# Antibody recognition of a bacterial HNH domain-containing protein

The target is a bacterial HNH domain-containing protein, or one domain of it: MQCGLCQREMENLTVHHLIPKQKDGAKGPKVDICSACHRQVHALFDNARLAQELNTVEKLQEEPQMKKFLAWVRKQKPDKRIKVNR

The starting antibody Fv has a heavy chain (HC) and a light chain (LC), each numbered sequentially: VH: EVQLVQSGAEVKKPGSSVKVSCKASGGSFSLLDISWVRQAPGQGLEWMGGINLLFDEINYAQKFQGRVTITADESTSTAYMELSSLRSEDTAVYYCARIFLVGTTGGTSWGQGTLVTVSS VL: NFMLTQPHSVSESPGKTVTISCTRSSGSIDKSYVYWYQQRPGSAPTTVIYRNDIRPSGVPDRFSGSIDSSSNSASLTISGLKTEDEADYYCQSYDSSSGIAVFGGGTKLTVL

Backbone model:
Amino acid sequence: MQCGLCQREMENLTVHHLIPKQKDGAKGPKVDICSACHRQVHALFDNARLAQELNTVEKLQEEPQMKKFLAWVRKQKPDKRIKVNR
Amino acid sequence: EVQLVQSGAEVKKPGSSVKVSCKASGGSFSLLDISWVRQAPGQGLEWMGGINLLFDEINYAQKFQGRVTITADESTSTAYMELSSLRSEDTAVYYCARIFLVGTTGGTSWGQGTLVTVSS
Amino acid sequence: NFMLTQPHSVSESPGKTVTISCTRSSGSIDKSYVYWYQQRPGSAPTTVIYRNDIRPSGVPDRFSGSIDSSSNSASLTISGLKTEDEADYYCQSYDSSSGIAVFGGGTKLTVL
């Protein structure tokens, strides 16, 4: 199954609410992403910015810090534990 | 929704090259994955190669490695497929398509096809 | 690399149900998504199922996709067959190890 952000083929995916639940996003748009991408999103961005500025897959992929992470994680083995950077 | 529009039909001689264009609209071009698929008369669909613009990665089917070149021009939102050393068996309809879909936004899209006829 | 094998042709009467199989030769069918395309004569393909079992907008709900892990196959099922369903159908998946797409050989559906 492909990660919705890094597009690596993963055995397991997690659900990311593109509008965080804390910002009334529980019924909003969702994407299936790998745990590494999911942790990195929340390491880089707070809920207010996610809800206001980064509420689509495309906006997350275009964001400069996320784009740099995606280019790097893309080359990592799917089962490697990725340490997130703030 | 991404739309794909291809260049017009071409008639080529054996040994020459053809370059087919695929203009994308309705999305962010730098995020697209665009594939090239051909279909000879009466035959099935055959994947030739593709470009992942998000990661700047190009992959070719082994059958076409060395004869096909896939490129893109972000300034015109256009992908290209060039097939060299043409033979009569390269007569086919050539499609660009988005077949590696990621996320839930929009459906797949196929260009209208470009007929390339290779005849002496 | 793997192959996707489809029956060459299937036929069935209007109003009935047909199932088109797509069997993966090596590796698990569960490793990547399966897509289904319909192609009428003289036309570009259109997608009728993506990511195993999801219908794009505008595709009738009588089209369904499924995965059978035990037979290592995918299936396209068309219920309530109509004469306009007469077309070629292709399954497609990808090989994650080589980054390439793999198409099935195609199935000609005849509605008699």
């Amino acid at each position: 199954m492909q990660c919705g952000l890094c597009q690596r083929e993963m055995e397991n995916l997690t659900v990311h609410h593109l509008i965080p639940k804390q910002k009334d996003g529980a019924k909003g748009p969702k994407v299936d992403i790998c745990s590494a991408c999911h942790r990195q999103v929340h390491a880089l961005f707070d809920n207010a910015r996610l809800a206001q500025e980064l509420n689509t897959v495309e906006k997350l992929q275009e964001e400069p810090q996320m784009k740099k992470f995606l280019a790097w994680v893309r080359k990592q083995k799917p089962d490697k534990r990725i340490k997130v950077n703030r | 929704e991404v739309q794909l529009v291809q260049s017009g039909a071409e008639v080529k001689k054996p040994g020459s090259s053809v370059k087919v264009s695929c203009k994308a609209s309705g999305g962010s071009f730098s995020l697209l994955d665009i594939s090239w698929v051909r279909q000879a008369p009466g035959q099935g669909l055959e994947w030739m190669g593709g470009i992942n613009l998000l990661f700047d990665e190009i992959n070719y089917a082994q059958k076409f490695q060395g004869r096909v070149t896939i490129t893109a021009d972000e300034s015109t939102s256009t992908a290209y497929m060039e097939l060299s050393s043409l033979r009569s068996e390269d007569t086919a309809v050539y499609y660009c398509a988005r077949i590696f879909l990621v996320g839930t936004t929009g459906g797949t899209s196929w260009g209208q096809g470009t007929l390339v006829t290779v005849s002496s | 690399n793997f192959m996707l094998t489809q029956p060459h042709s299937v036929s069935e009467s209007p109003g009935k149900t047909v199932t088109i199989s797509c069997t993966r030769s090596s590796g698990s069918i569960d490793k990547s998504y399966v897509y289904w395309y319909q192609q009428r004569p003289g036309s570009a393909p259109t997608t009728v199922i993506y990511r195993n079992d999801i219908r794009p907008s505008g595709v009738p709900d009588r089209f369904s996709g499924s995965i059978d892990s035990s037979s290592n196959s995918a299936s396209l099922t068309i219920s309530g067959l109509k004469t306009e369903d007469e077309a070629d159908y292709y399954c497609q998946s990808y090989d994650s190890s080589s980054g390439i797409a793999v198409f099935g050989g195609g199935t000609k559906l005849t509605v008699l």

All structures and binding outcomes here are computed predictions rather than measurements.

## The target's N-terminal strands

The first variant combines LC p.Asn52Phe and LC p.Gly99Gln, replacing two residues with no consistent target contact. Predicted binding is improved, and this becomes the baseline, the design on which further substitutions are made. LC Phe52 rests against target Met1, LC Gln99 grazes target Arg74, and LC Arg51 gains a salt bridge to target Asp32. Covering the nonpolar methionine plausibly helps, but neither substitution can be credited alone.

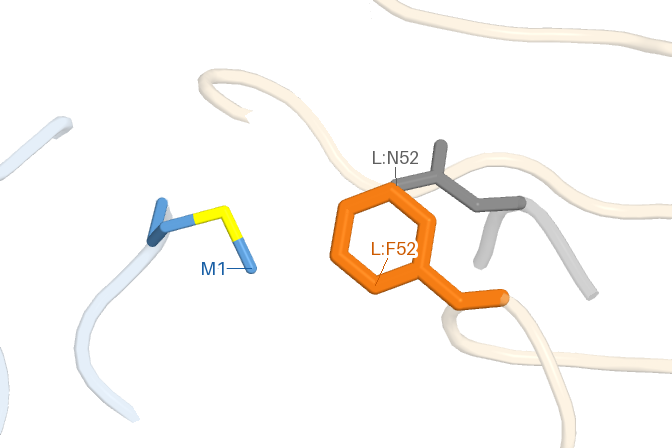
LC p.Asn52Phe beside target Met1, with the old side chain gray, the new one orange and the target blue. Each close-up shows one of several predicted models, with close polar atoms joined by dashes; the text follows the consensus of the predictions, so the two can differ.

HC p.Phe100Ser removes a CDR-H3 ring that has no lasting contact with the target. The change is predicted to be deleterious and is dropped. Serine makes no stable contact either, so the contacts do not explain the loss; the ring may support the loop's shape.

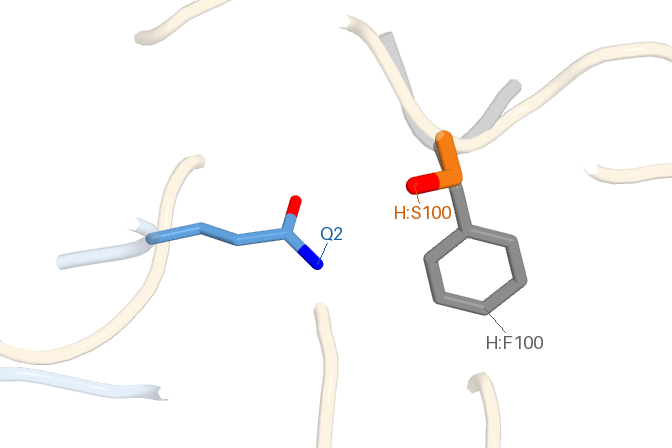
HC p.Phe100Ser with target Gln2.

In CDR-L3, LC p.Ser96Phe enlarges a residue lying against target Glu9. Predicted binding is essentially unchanged, and serine stays. The ring reaches target Gln2 as well as Glu9, but covering these polar residues apparently offers little.

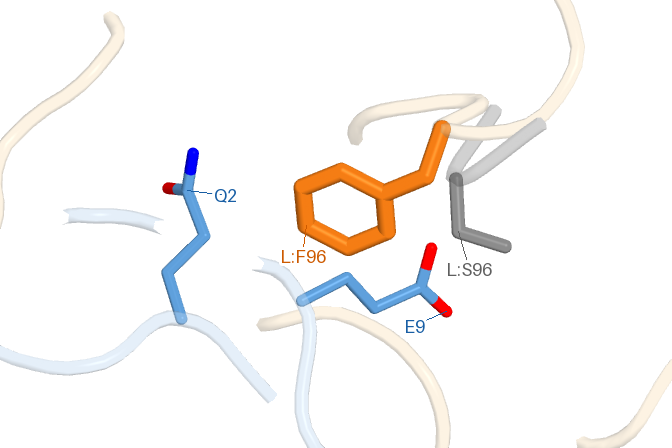
LC p.Ser96Phe with target Gln2 and Glu9.

## Polar partners on the strands and helices

HC p.Asn52Tyr, at a CDR-H2 residue hydrogen-bonded to target Gln7, is paired with HC p.Phe100Ser, at the ring lacking a regular partner. Predicted binding is greatly reduced, and neither is kept. No reliable bound arrangement emerges. Tyrosine may be too bulky to preserve the hydrogen bond, though its share is uncertain because the serine is already unfavorable alone.

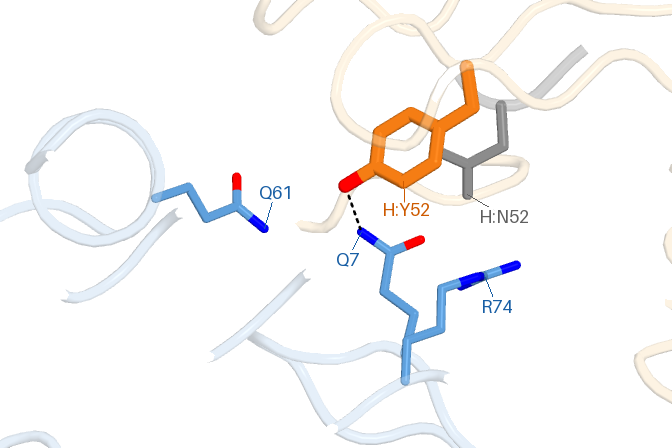
HC p.Asn52Tyr with target Gln7, Gln61 and Arg74.

The next variant carries HC p.Leu31Tyr and LC p.Ser32Met. The leucine sits against target Glu58 and Glu62, while the serine hydrogen-bonds to target Glu9. The pair is predicted to be strongly deleterious and is discarded. The complex cannot be modelled with confidence, so crowding at the helix and loss of the serine hydroxyl both remain possible causes.

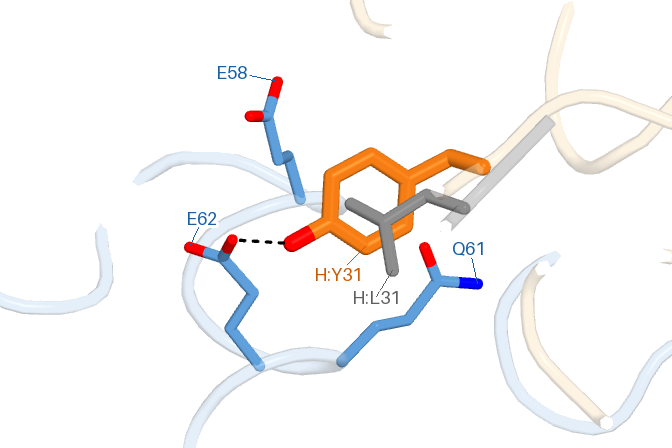
HC p.Leu31Tyr with target Glu58, Gln61 and Glu62.

HC p.Glu57Asp shortens the CDR-H2 side chain that forms a salt bridge with target Arg74. Predicted binding is sharply reduced, so glutamate remains. The antibody's placement becomes uncertain. Since the charge is conserved, the reach or angle of the carboxylate probably matters.

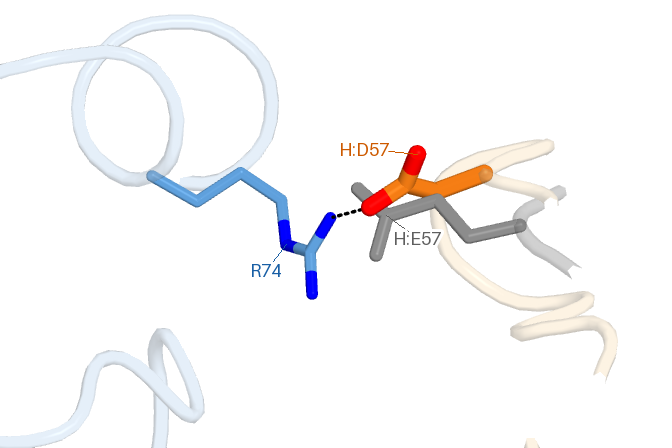
HC p.Glu57Asp with target Arg74.

## Aromatic contacts in CDR-L1 and CDR-H2

LC p.Tyr33Phe takes the hydroxyl from a ring that leans on target Met1. This is predicted to be deleterious, and the baseline stands. The ring still meets Met1, and HC Phe55 adds a contact with target Ala71. These contacts leave the loss unexplained, although a polar role for the hydroxyl is conceivable.

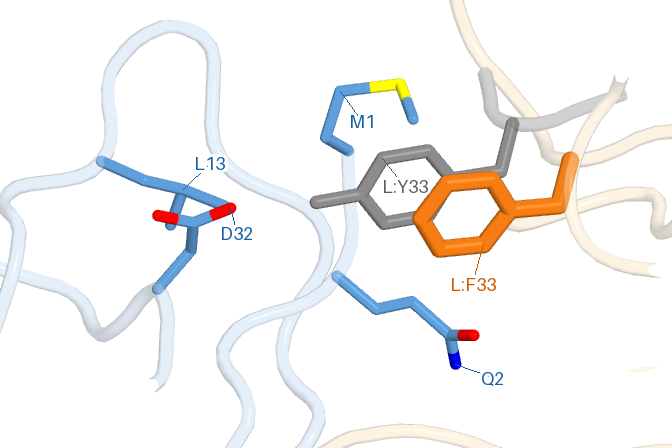
LC p.Tyr33Phe with target Met1, Gln2, Leu13 and Asp32.

HC p.Phe55Trp enlarges the ring nestled among target Cys6, Gln7, Leu70 and Arg74. With predicted binding greatly reduced, the variant is set aside. It yields no dependable model of the complex, and the indole may simply be too large for this site.

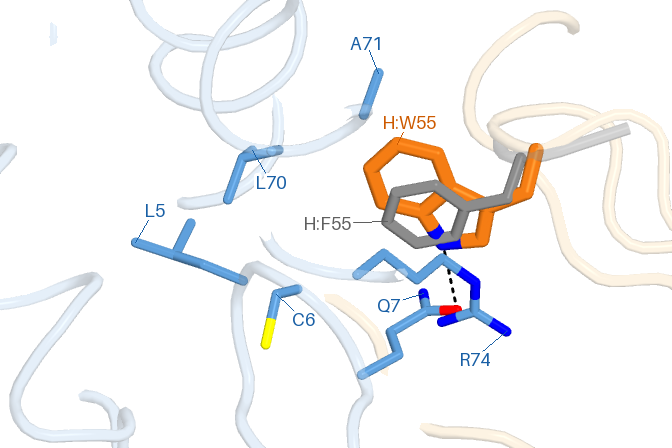
HC p.Phe55Trp with target Leu5, Cys6, Gln7, Leu70, Ala71 and Arg74.

## The CDR-H3 loop

HC p.Gly103Trp adds a large side chain where glycine only brushes target Val31 and Val57. The substitution is predicted to be neutral and is not adopted. Tryptophan lies against both valines and target Gly4 and Asp32, so added contact need not bring a predicted gain.

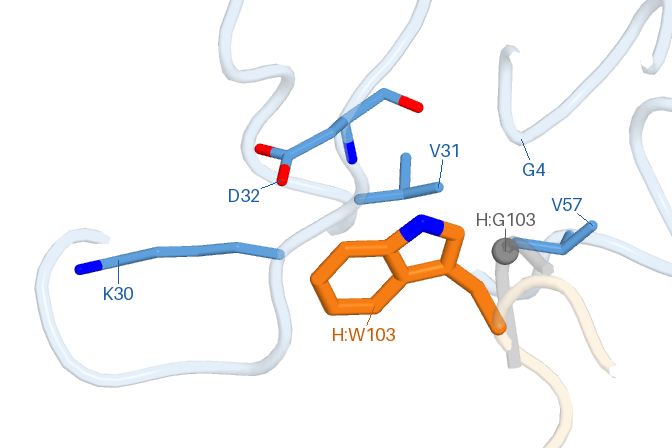
HC p.Gly103Trp with target Gly4, Lys30, Val31, Asp32 and Val57.

HC p.Gly103Ala gives the same lightly engaged glycine just a methyl group. Predicted binding is about unchanged, and glycine is retained. Alanine touches target Gly4. The position seems to have room for small and large residues without rewarding either.

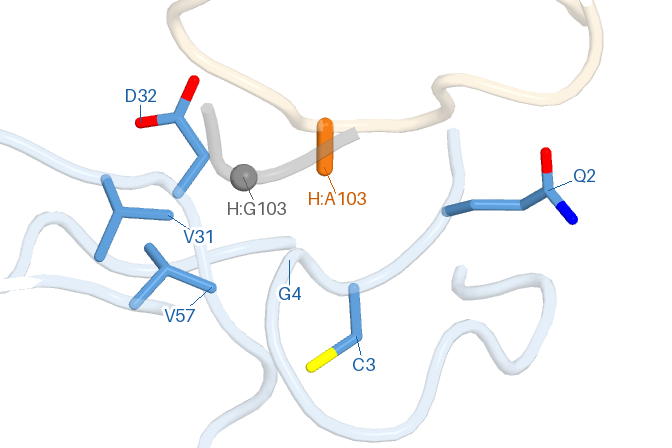
HC p.Gly103Ala with nearby target residues including Gly4, Val31 and Val57.

HC p.Val102Pro alters the neighboring residue, which contacts target Gln2, Gly4 and Gln7. It is predicted to be beneficial and joins the baseline. Proline keeps the Gln2 and Gln7 contacts, and HC Phe100 now settles against both glutamines, while the Gly4 contact and the salt bridge from LC Arg51 to target Asp32 disappear. Proline restricts the backbone and may hold the loop in a shape that suits this surface.

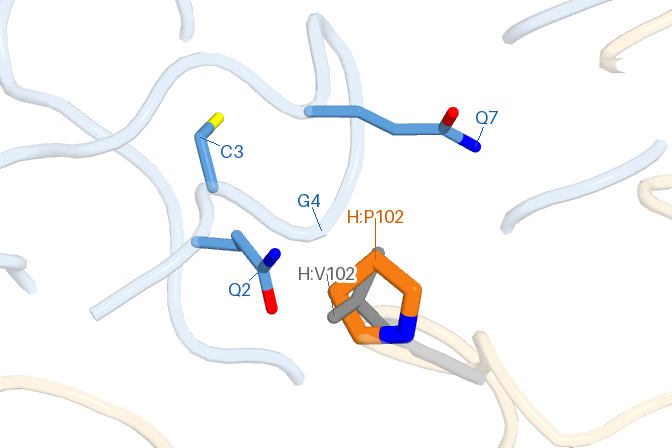
HC p.Val102Pro with target Gln2, Cys3, Gly4 and Gln7.

## The helical face and CDR-L3

HC p.Ser28Lys and HC p.Leu54Asn replace, respectively, a hydrogen-bond partner of target Glu62 and a leucine resting on target Gln61. Predicted binding is reduced, and neither carries forward. HC Lys28 lies against Glu62 without the hydrogen bond, and HC Asn54 only skims target Gln7 and Gln61. HC Pro102 gains contact with target Gly4, while HC Phe100 loses Gln7. The missing bond, the looser packing or both could be responsible.

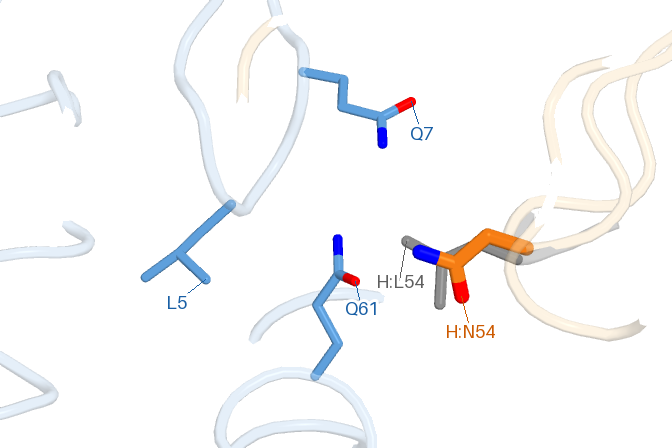
HC p.Leu54Asn with target Leu5, Gln7 and Gln61.

HC p.Glu57Asp, at the salt bridge to target Arg74, is now combined with LC p.Tyr94Phe, at a ring contacting target Gln2. The combination is predicted to be highly deleterious and is rejected. Aspartate keeps the bridge here, but LC Phe94 leaves Gln2 and merely grazes target Glu9. HC Phe100 loses target Gln7, HC Phe55 gains target Ala71, and LC Arg51 again pairs with target Asp32. Given its earlier result, aspartate could account for the loss, perhaps because a shorter side chain bridges only by shifting its surroundings.

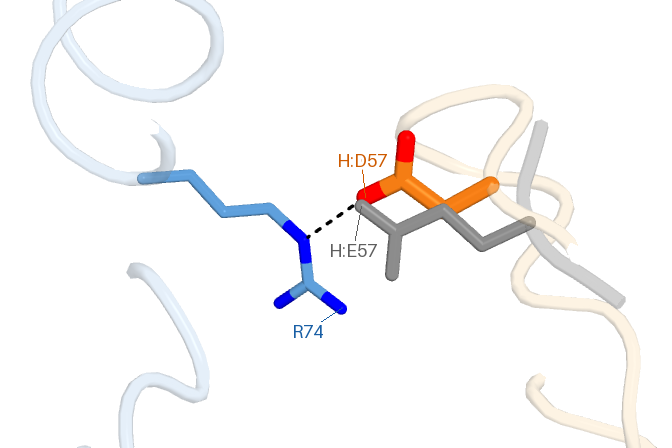
HC p.Glu57Asp beside target Arg74.

HC p.Phe55Gly strips away the side chain that meets target Cys6, Gln7, Leu70 and Arg74. Predicted binding is severely reduced, and phenylalanine stays. No trustworthy binding geometry is found. Together with the tryptophan result, this suggests a site that needs filling but has limited room.

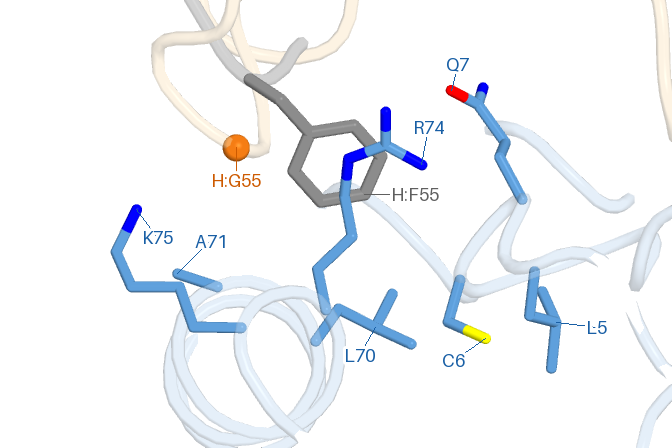
HC p.Phe55Gly with nearby target residues including Cys6, Gln7, Leu70 and Arg74.

HC p.Leu31Phe and LC p.Tyr94Thr change the leucine against target Glu58 and Glu62 and the tyrosine against target Gln2. Together they are predicted to be strongly deleterious, leaving the baseline as it is. HC Phe31 still touches both glutamates, whereas LC Thr94 has no consistent partner. HC Phe100 parts from target Gln2 and Gln7, and LC Ser96 from target Glu9. The tyrosine may organize this patch, but the two substitutions cannot be separated.

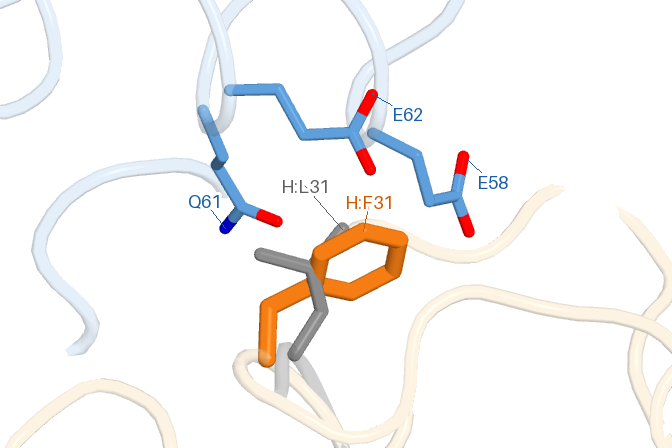
HC p.Leu31Phe with target Glu58, Gln61 and Glu62.

## Aspartates in CDR-L1 and CDR-H1

LC p.Asp30Gly removes an acidic side chain from a residue in marginal contact with target Met1. Predicted binding is improved, and glycine enters the baseline. The contact stays marginal and does not explain the gain. Greater backbone freedom or removal of the charge might contribute.

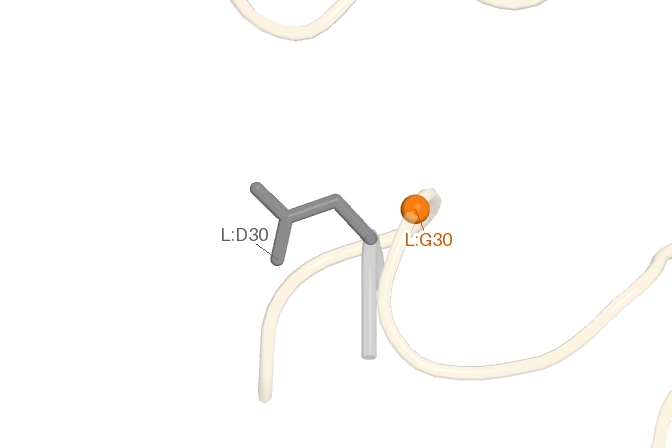
LC p.Asp30Gly, with no target residue close enough to be drawn.

HC p.Asp33Asn swaps an acid for an amide at a position with no persistent target contact. The change is predicted to be neutral and is not kept. Asparagine only brushes target Gln7, suggesting that charge matters little here.

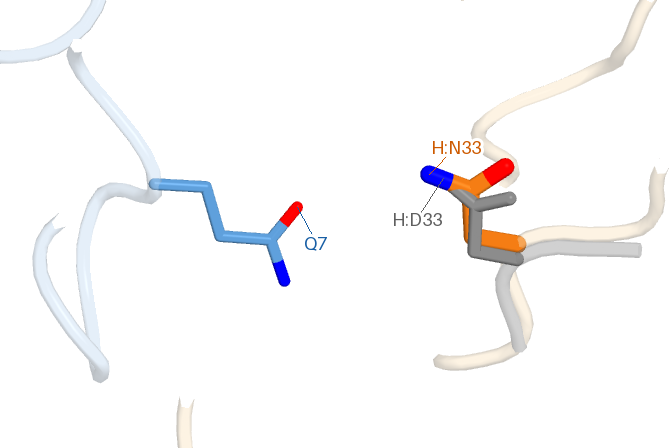
HC p.Asp33Asn with target Gln7.

## The interface as a whole

The best design carries LC p.Asp30Gly, LC p.Asn52Phe, LC p.Gly99Gln and HC p.Val102Pro. Its predicted binding is greatly improved over the start, and its interface is modelled with moderate confidence.

Its sequence is: VH: EVQLVQSGAEVKKPGSSVKVSCKASGGSFSLLDISWVRQAPGQGLEWMGGINLLFDEINYAQKFQGRVTITADESTSTAYMELSSLRSEDTAVYYCARIFLPGTTGGTSWGQGTLVTVSS VL: NFMLTQPHSVSESPGKTVTISCTRSSGSIGKSYVYWYQQRPGSAPTTVIYRFDIRPSGVPDRFSGSIDSSSNSASLTISGLKTEDEADYYCQSYDSSSQIAVFGGGTKLTVL

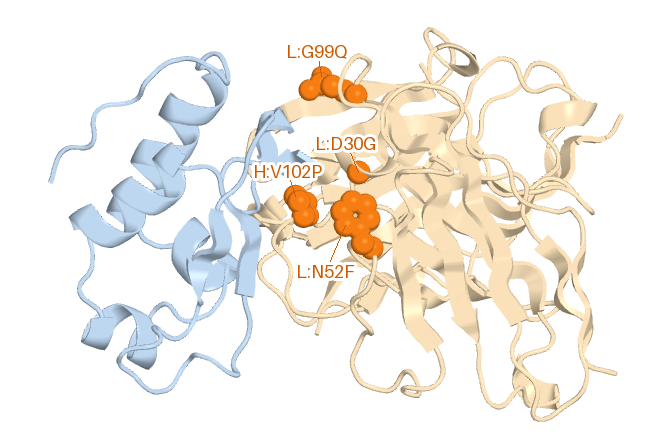
The final complex, with the target pale blue, the antibody pale orange and the side chains that differ from the start as orange spheres.

The predictions favor a closely fitted CDR-H2, with phenylalanine at HC 55 among target Cys6, Gln7, Leu70 and Arg74, and glutamate at HC 57 reaching Arg74. In CDR-H3 they favor proline at HC 102 against target Gln2 and Gln7, with phenylalanine retained at HC 100. Around target Met1, the preferred design places the rings of LC Tyr33 and LC Phe52, a backbone hydrogen bond from LC Lys31, and glycine at LC 30.

Paired substitutions give weaker support for keeping small hydrogen-bonding residues at HC 28, HC 52 and LC 32, leucines at HC 31 and HC 54 along the target helix, and tyrosine at LC 94. Added bulk at HC 103 or LC 96 brings no predicted benefit. The changes to avoid include seemingly conservative ones: resizing HC Phe55, shortening HC Glu57 and removing the hydroxyl of LC Tyr33.